The target was an IrrE N-terminal-like domain-containing protein from Streptomycetaceae. Its binding site combined an exposed strand edge, the loops around it and parts of nearby helices.

Target sequence: MPVAAAVAGLSYDPHAELDRMGIPVLRRWLRDTWGIWSPTHRAVVVADGLTPVEERCVLAHELEHILAGDSGCGGAAGLHAERLAELRAARKLIALSDWARARQWAADEYELAAELNVTTWVLRARHADLQGGAQWLPGTSKIAG

Starting minibinder sequence: FRRPTQEADGLPSNYDYLSAEIRRAVRSGEDPTELIEDIVVVVNTAIDLAEILREIDEGRLAR

Co-folded model of the target and the binder:
């Protein structure tokens, strides 16, 4: 039987996805990072003290590493993997239709991020994605930086 | 680049890489400050992980 399509946008719940995969999420005080993924223990640790929105975004980011099978290689390959995880998470967290709707009403970047239930860095990643694919619709004719 | 999260299996190789880069910077007279800040993150993450694993081994977390 086909699996239901992955939810995206405001209904996307990375905590529920991790739970469905059997991956526990532990909350602990962390010195210098917001999250740790341990493939060996199959567990995610997320920092204490994050807002619910921040935790949502951190878990979405970790989930993309897990789904891609990333191993934590450093250097250029590691930077590329991080950029891909950030992009994929932002695409799941912010559906294009929700972006278009929220832009009609939000007065600034902070209000837009709040309306979309994401951190500003996720918002900026999605915005850059839409600008970086700048002409994702050939009919617009514009490629602006 | 901002890195909000760390992957546990990568911590040793990140440490080795950064340690080597710090030695090179010192030998060449370059400022190693940013590299030192980076390796501190790696070390602190390893400490956090070790503490969490010890808590799990010594006391079972219910639920």
């Amino acid at each position: 039987m086909p699996v239901a399509a992955a939810v995206a946008g405001l209904s996307y719940d990375p905590h529920a996805e991790l739970d469905r995969m059997g991956i526990p999420v532990l909350r602990r005080w962390l010195r210098d990072t917001w999250g740790i993924w341990s493939p060996t223990h199959r567990a995610v640790v997320v920092a204490d003290g994050l807002t619910p929105v921040e935790e949502r975004c951190v878990l979405a980011h970790e989930l993309e590493h897990i789904l891609a099978g990333d191993s934590g290689c450093g250097g250029a390959a590691g930077l590329h993997a991080e950029r891909l995880a950030e992009l994929r998470a932002a695409r799941k967290l912010i559906a294009l239709s929700d972006w278009a709707r929220a832009r009609q009403w939000a007065a600034d970047e902070y209000e837009l991020a709040a309306e979309l239930n994401v951190t500003t860095w996720v918002l900026r990643a999605r915005h850059a994605d839409l600008q970086g694919g700048a002409q994702w619709l050939p009919g617009t004719s514009k490629i602006a930086g | 680049f901002r890195r909000p999260t760390q992957e546990a299996d990568g911590l040793p190789s990140n440490y080795d890489y950064l340690s080597a880069e710090i030695r090179r910077a010192v030998r060449s007279g370059e400022d190693p400050t940013e590299l030192i800040e980076d390796i501190v993150v790696v070390v602190n993450t390893a400490i956090d992980l070790a503490e969490i694993l010890r808590e799990i081994d010594e006391g079972r977390l219910a639920r």

A short binder strand paired with target Gly35 and Trp37, while the binder's second helix lay across the target surface around Arg28, Arg31 and Ile36. All structures here were modeled, so every effect on binding is a prediction rather than a measurement. Each design was made from the running best and compared with it.

The first substitution, Glu51→Asp, was computed to be neutral. Binder Glu51 had formed a salt bridge with target Arg31, which the shorter aspartate only grazed. That bridge seemed dispensable, and the starting design remained the running best.

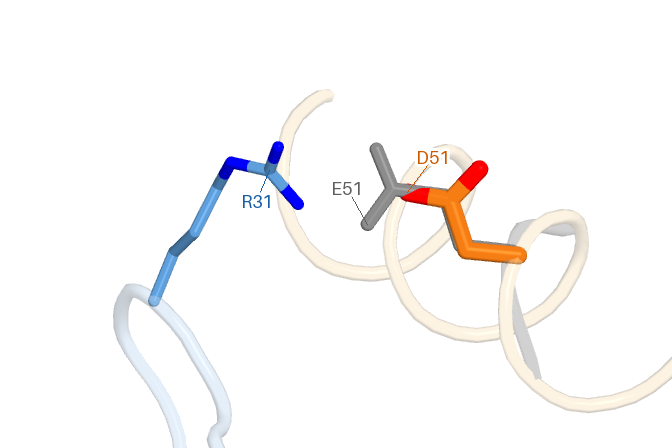
Glu51→Asp beside target Arg31, with the old side chain gray, the new one orange and target residues blue. These views use one predicted model apiece and draw its polar contacts as dashes; the text goes by what most predictions agree on, which may be fewer bonds.

Glu55→Trp was expected to reduce affinity sharply. It replaced the salt-bridge partner of target Arg28 with a bulky, uncharged ring. No reliable binding pose emerged, leaving the cause uncertain.

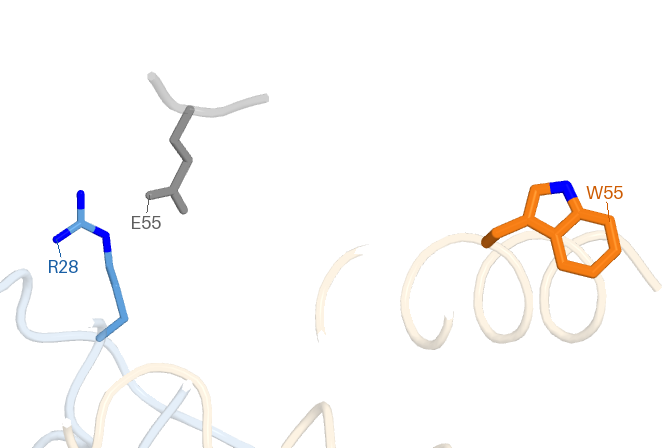
Glu55→Trp near target Arg28, with the variant laid onto the earlier design's pose.

Asp48→Tyr was computed to be strongly unfavorable. Binder Asp48 had rested against target Leu30 and held Arg31 through both a salt bridge and a hydrogen bond to its backbone. Tyrosine could not offer that compact negative charge, which may explain why the complex could not be modeled convincingly.

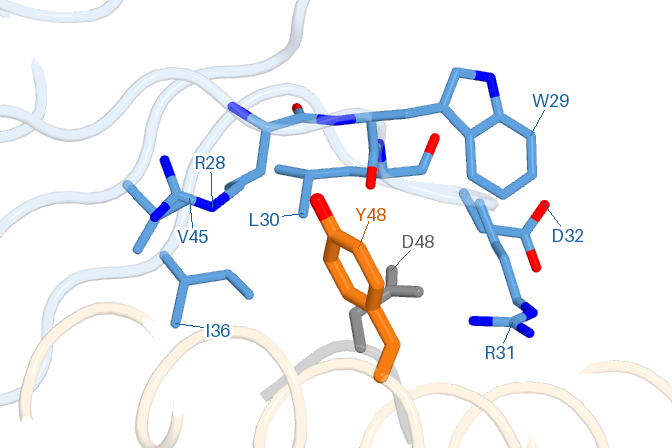
Asp48→Tyr near target Leu30, Arg31 and Asp32, with the variant laid onto the earlier design's pose.

Together, Thr5→Tyr, Asp9→Pro and Val41→Trp were expected to reduce affinity greatly. The original residues had hydrogen-bonded to target Glu62, hydrogen-bonded to Thr40 and touched Asp32, respectively. The new aromatic rings may have crowded the interface, but without a dependable pose no single substitution could be blamed.

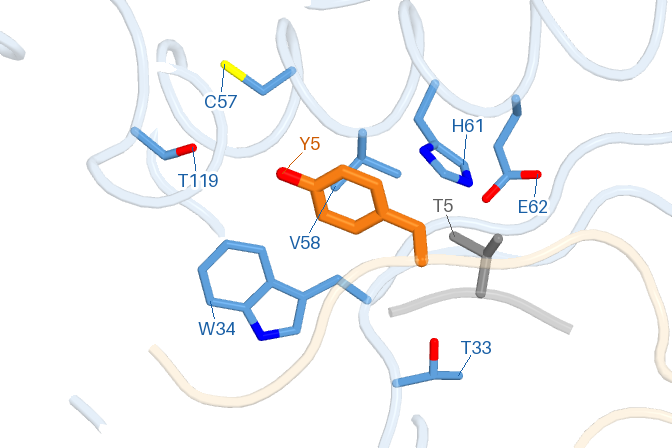
Thr5→Tyr among target Trp34, Val58, His61 and Glu62.

Ala8→Ser was computed to be unfavorable. The alanine had paired its backbone with target Trp37 and nestled against Ser38, whereas serine merely brushed Ser71. Binder Thr5 and Gln6 also lost hydrogen bonds, suggesting that even an added hydroxyl disturbed the strand pairing.

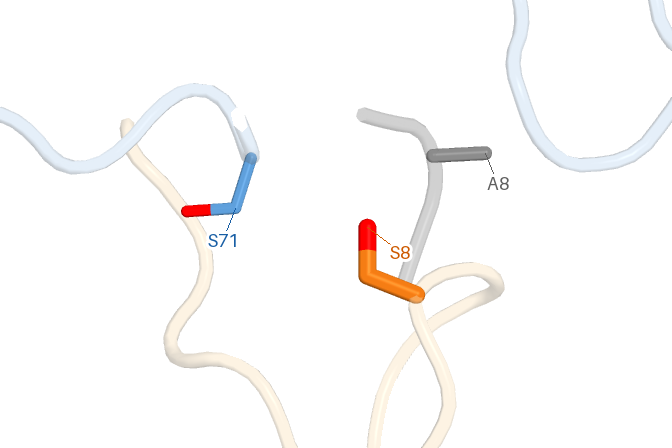
Ala8→Ser near target Ser71, with the old binder laid onto the new pose.

Expected affinity hardly changed with Leu53→Phe, Glu55→His and Leu61→Arg. Phenylalanine kept the contact with target His41 and added Leu26 and Ala43, histidine gave up the Arg28 salt bridge, and position 61 stayed clear of the target. The pose shifted, and gains may have offset losses. Evidently the bridge could be spared here, so its loss alone probably did not explain the earlier Glu55→Trp result.

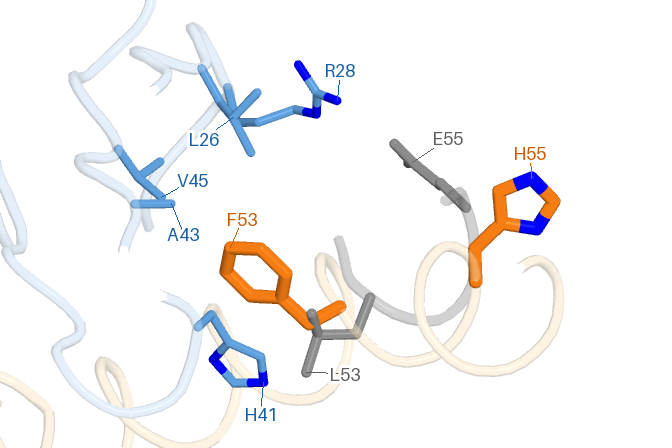
Leu53→Phe and Glu55→His with target Leu26, Arg28, His41 and Ala43.

Combining Asp9→Pro, Leu53→Ala and Leu61→Arg was computed to make little difference. Proline lost the contacts with target Pro39 and Thr40, alanine scarcely reached His41, and arginine found no lasting partner. A new hydrogen bond from binder Asn14 to the backbone of target Gly74 may have compensated. The starting design was still the running best.

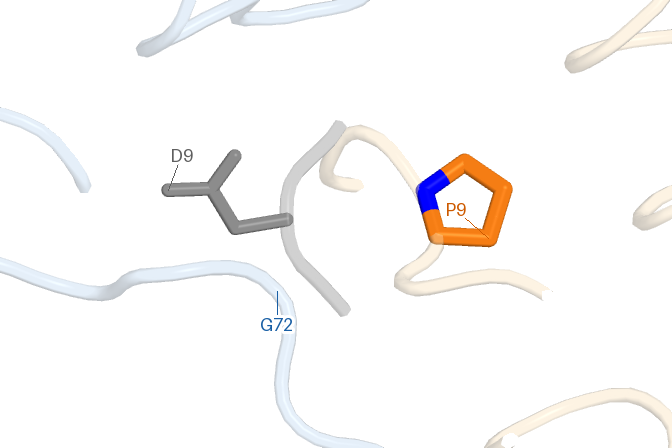
Asp9→Pro near target Gly72, with the old binder laid onto the new pose.

Val41→Ala was expected to reduce affinity. Alanine still touched target Asp32, but the binder shifted, and its Pro4 lost backbone hydrogen bonds to target Thr33, Trp34 and Gly35. Valine's extra bulk may have helped seat the helix in a position compatible with the strand pairing.

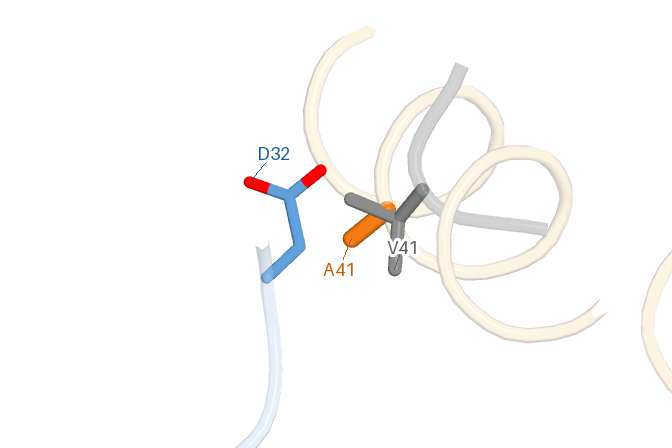
Val41→Ala beside target Asp32.

Glu7→Asn was computed to be favorable and became the running best. Glutamate had simply leaned on target Gly72, while asparagine also met Pro39 and Ser71 and hydrogen-bonded to the Asp70 backbone. A short, neutral amide plausibly suited this loop better than an acid, since it can donate hydrogen bonds. Binder Asn14 also gained bonds to the backbone of target Gly72 and Gly74.

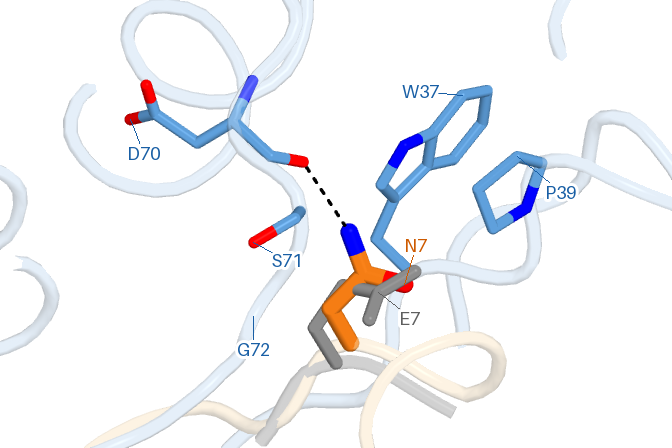
Glu7→Asn among target Pro39, Asp70, Ser71 and Gly72.

Phe1→Val left expected affinity about the same and was not kept. Phenylalanine had touched target Gly74, whereas valine only skimmed Trp121, so this terminal side chain appeared to contribute little.

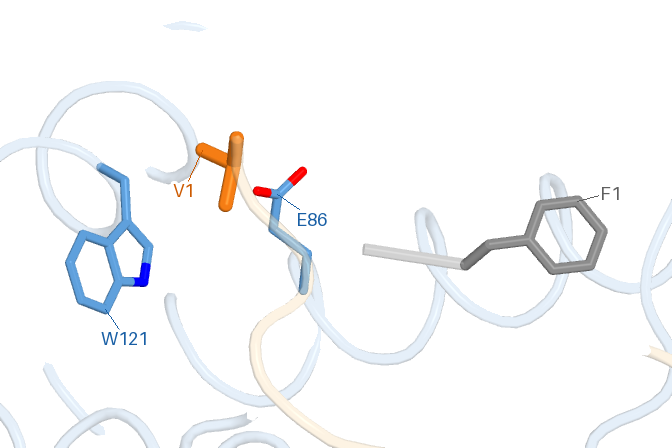
Phe1→Val near target Glu86 and Trp121, with the old binder laid onto the new pose.

A large drop in affinity was expected from Arg3→Tyr, Asp9→Ser and Ile52→Glu. Arginine had lain against target Gly78 and Glu82, aspartate against Pro39 and Thr40, and isoleucine against Arg28 and Val45. Removing a positive charge near Glu82 or placing an acid against Val45 could each be costly, but no credible pose emerged and the effects could not be separated.

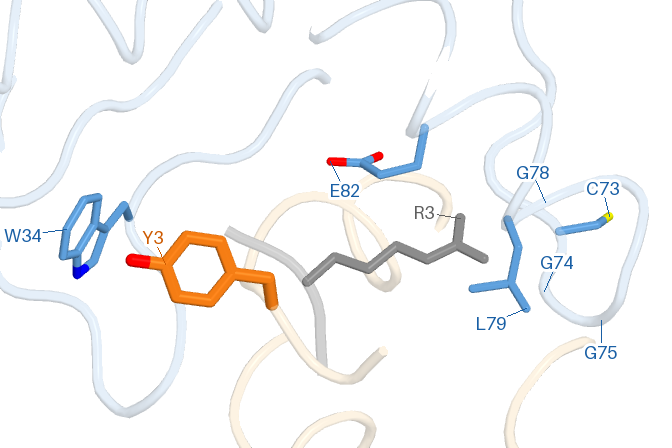
Arg3→Tyr near target Gly78 and Glu82, with the variant laid onto the earlier design's pose.

Asn14→Phe was computed to be highly unfavorable. The asparagine had touched target Cys73 and hydrogen-bonded to the backbone of Gly72 and Gly74. A phenyl ring cannot make such bonds, a likely reason that no trustworthy pose was found.

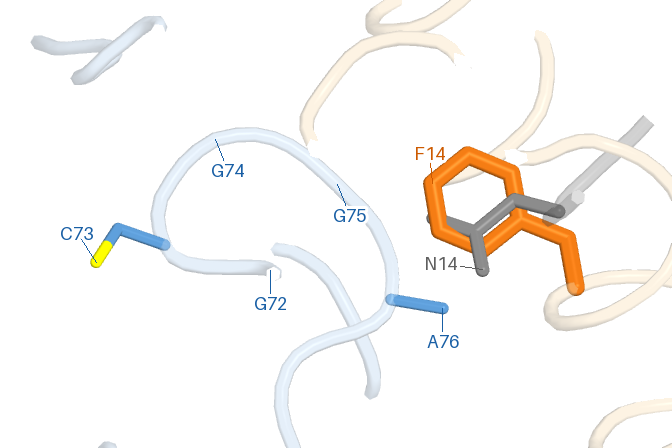
Asn14→Phe beside target Gly72, Cys73 and Gly74.

With Gln6→Asp, affinity was expected to fall steeply. Glutamine had touched target Thr33 and paired its backbone with Gly35 and Trp37. Aspartate held no stable contact, the pose moved, and binder Pro4 lost backbone bonds too. Aspartate's poor tendency to form strands may have undermined the pairing.

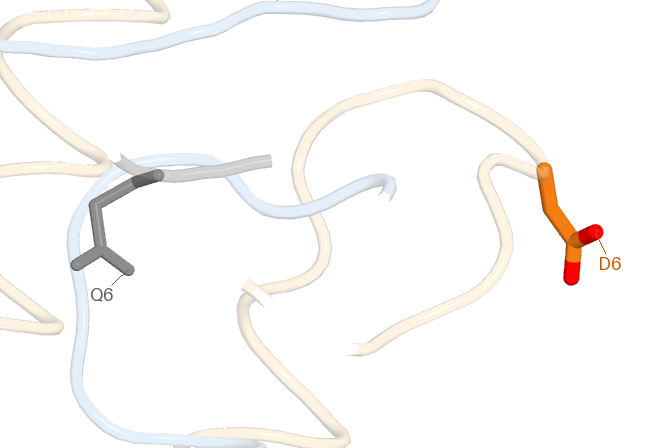
Gln6→Asp, with the old binder laid onto the new pose and no target residue close enough to be drawn.

Asp9→Trp was computed to be unfavorable. The contacts with target Pro39 and Thr40 gave way to a glancing one with Asp70, and the binder shifted, loosening its N-terminal contacts. Since proline had been tolerated here alongside other substitutions, bulk was a likelier cause than the lost hydrogen bond alone.

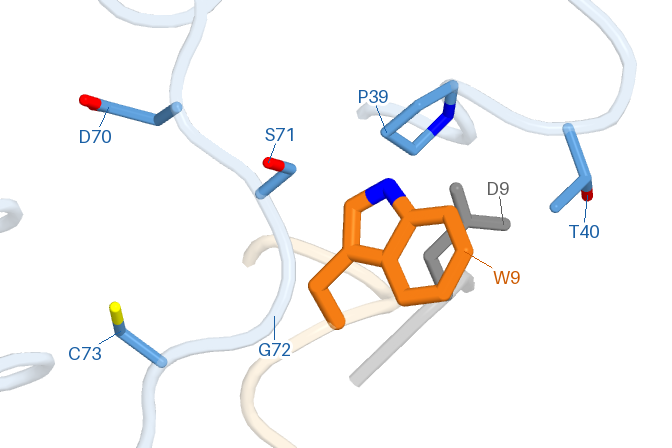
Asp9→Trp among target Pro39, Thr40 and Asp70.

Asn14→Gln was expected to enhance affinity, and the running best now carried it along with Asn7. Glutamine kept only the hydrogen bond to the target Gly72 backbone, but binder Ser13 took over the contacts with Cys73 and Gly74, and Pro4 reached target His61. The longer amide may have let the neighboring residues settle better against the target.

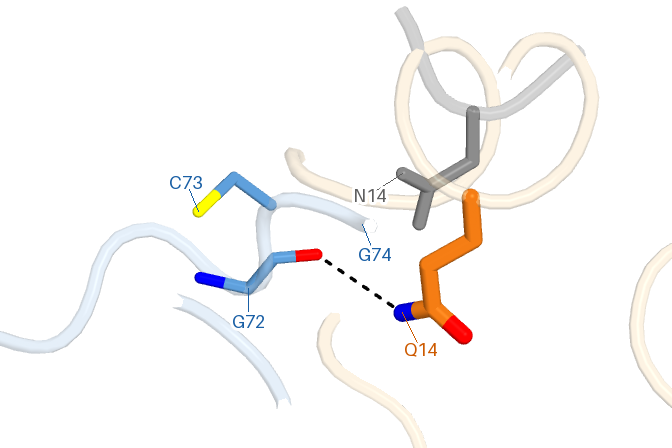
Asn14→Gln beside target Gly72, Cys73 and Gly74.

The combination of Pro4→Tyr, Glu55→Asp and Arg63→Leu was computed to be favorable and became the running best. Tyrosine preserved the backbone bonds to target Thr33 and Trp34, reached Val58 and added a hydrogen bond to His61. Aspartate kept the Arg28 salt bridge. Leucine met target Leu26 where arginine had made no lasting contact, and binder Leu61 joined it there. Added nonpolar contact at both ends could explain the gain, though no substitution was tested alone.

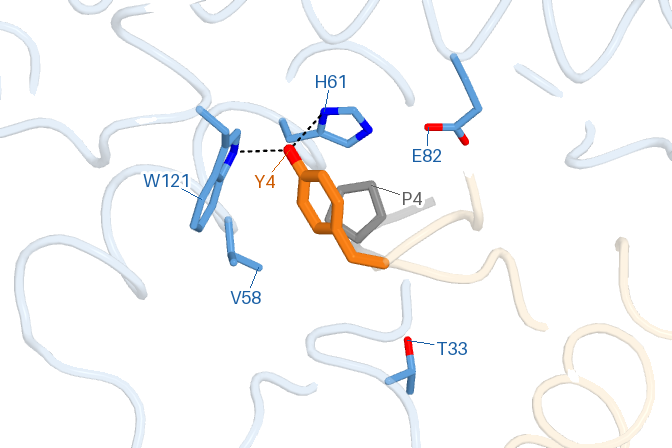
Pro4→Tyr among target Thr33, Val58 and His61.

On this new background, Asp48→Tyr was expected to reduce affinity severely. The ring lay against target Trp29 and Leu30 but abandoned Arg31, which also lost its contacts with binder Asn44, Ile47 and Glu51. Asp48 therefore seemed to organize a whole cluster around that arginine.

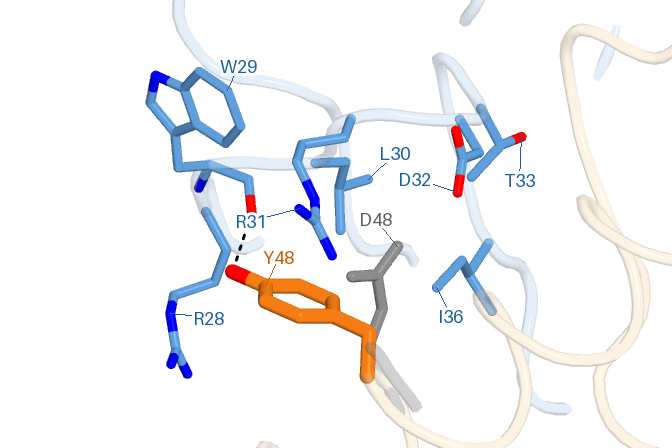
Asp48→Tyr among target Trp29, Leu30 and Arg31.

Ser13→Glu was computed to be neither favorable nor unfavorable and was not carried forward. Like serine, glutamate touched target Cys73 and hydrogen-bonded to the Gly74 backbone, suggesting some freedom in side-chain size and charge here.

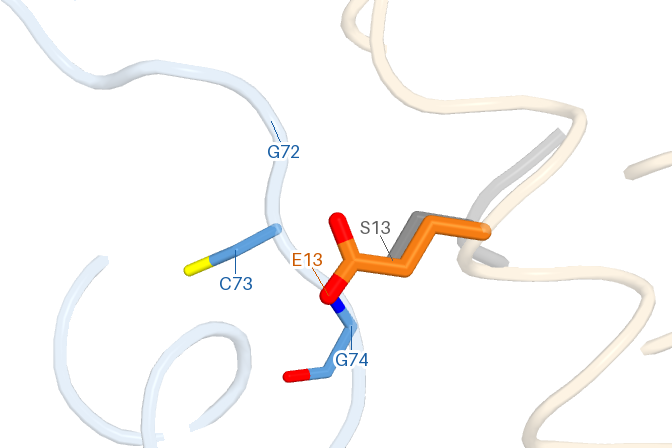
Ser13→Glu beside target Gly72, Cys73 and Gly74.

Gln6→Ser was expected to reduce affinity. Serine touched target His65 and hydrogen-bonded to Glu82, but the backbone pairing with Gly35 and Trp37 disappeared, as did the salt bridge from binder Arg3 to Glu82. As with aspartate, a short polar side chain seemed to support the strand less well than glutamine.

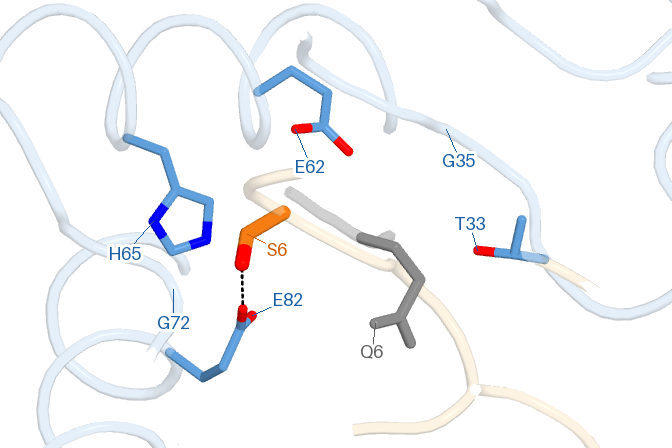
Gln6→Ser with target Gly35, His65 and Glu82.

The best design overall carried Pro4→Tyr, Glu7→Asn, Asn14→Gln, Glu55→Asp and Arg63→Leu. Its interface was modeled with confidence, and it was expected to have far higher affinity than the starting design.

Final sequence: FRRYTQNADGLPSQYDYLSAEIRRAVRSGEDPTELIEDIVVVVNTAIDLAEILRDIDEGRLAL

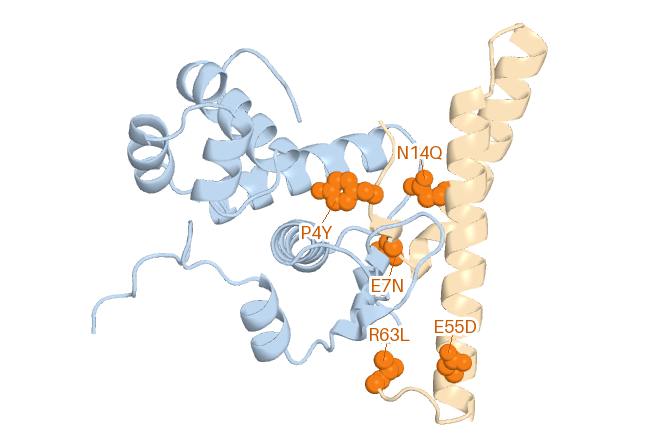
The whole final complex, with the target pale blue, the binder pale orange and side chains that differ from the start as orange spheres.

The predictions favored a binder whose residues 4 to 8 paired with the backbone of target residues 33 to 37, keeping glutamine at position 6 and alanine at 8. The target loop from Asp70 to Gly74 was best served by neutral amides, asparagine at binder position 7 and glutamine at 14. On the second helix, the models favored a compact acid, Asp48, against target Arg31, and valine over alanine at 41. With less certainty, since they were only changed in groups, they favored Arg3 near target Glu82, Tyr4 against Val58 and His61, Ile52 against Val45, and leucines at 61 and 63 against Leu26. Binder positions 1, 13, 51 and 53 appeared more forgiving. The predictions argued against large aromatic rings at 9, 14, 48 and 55, and against short polar replacements at 6 or 8 that unsettled the strand pairing.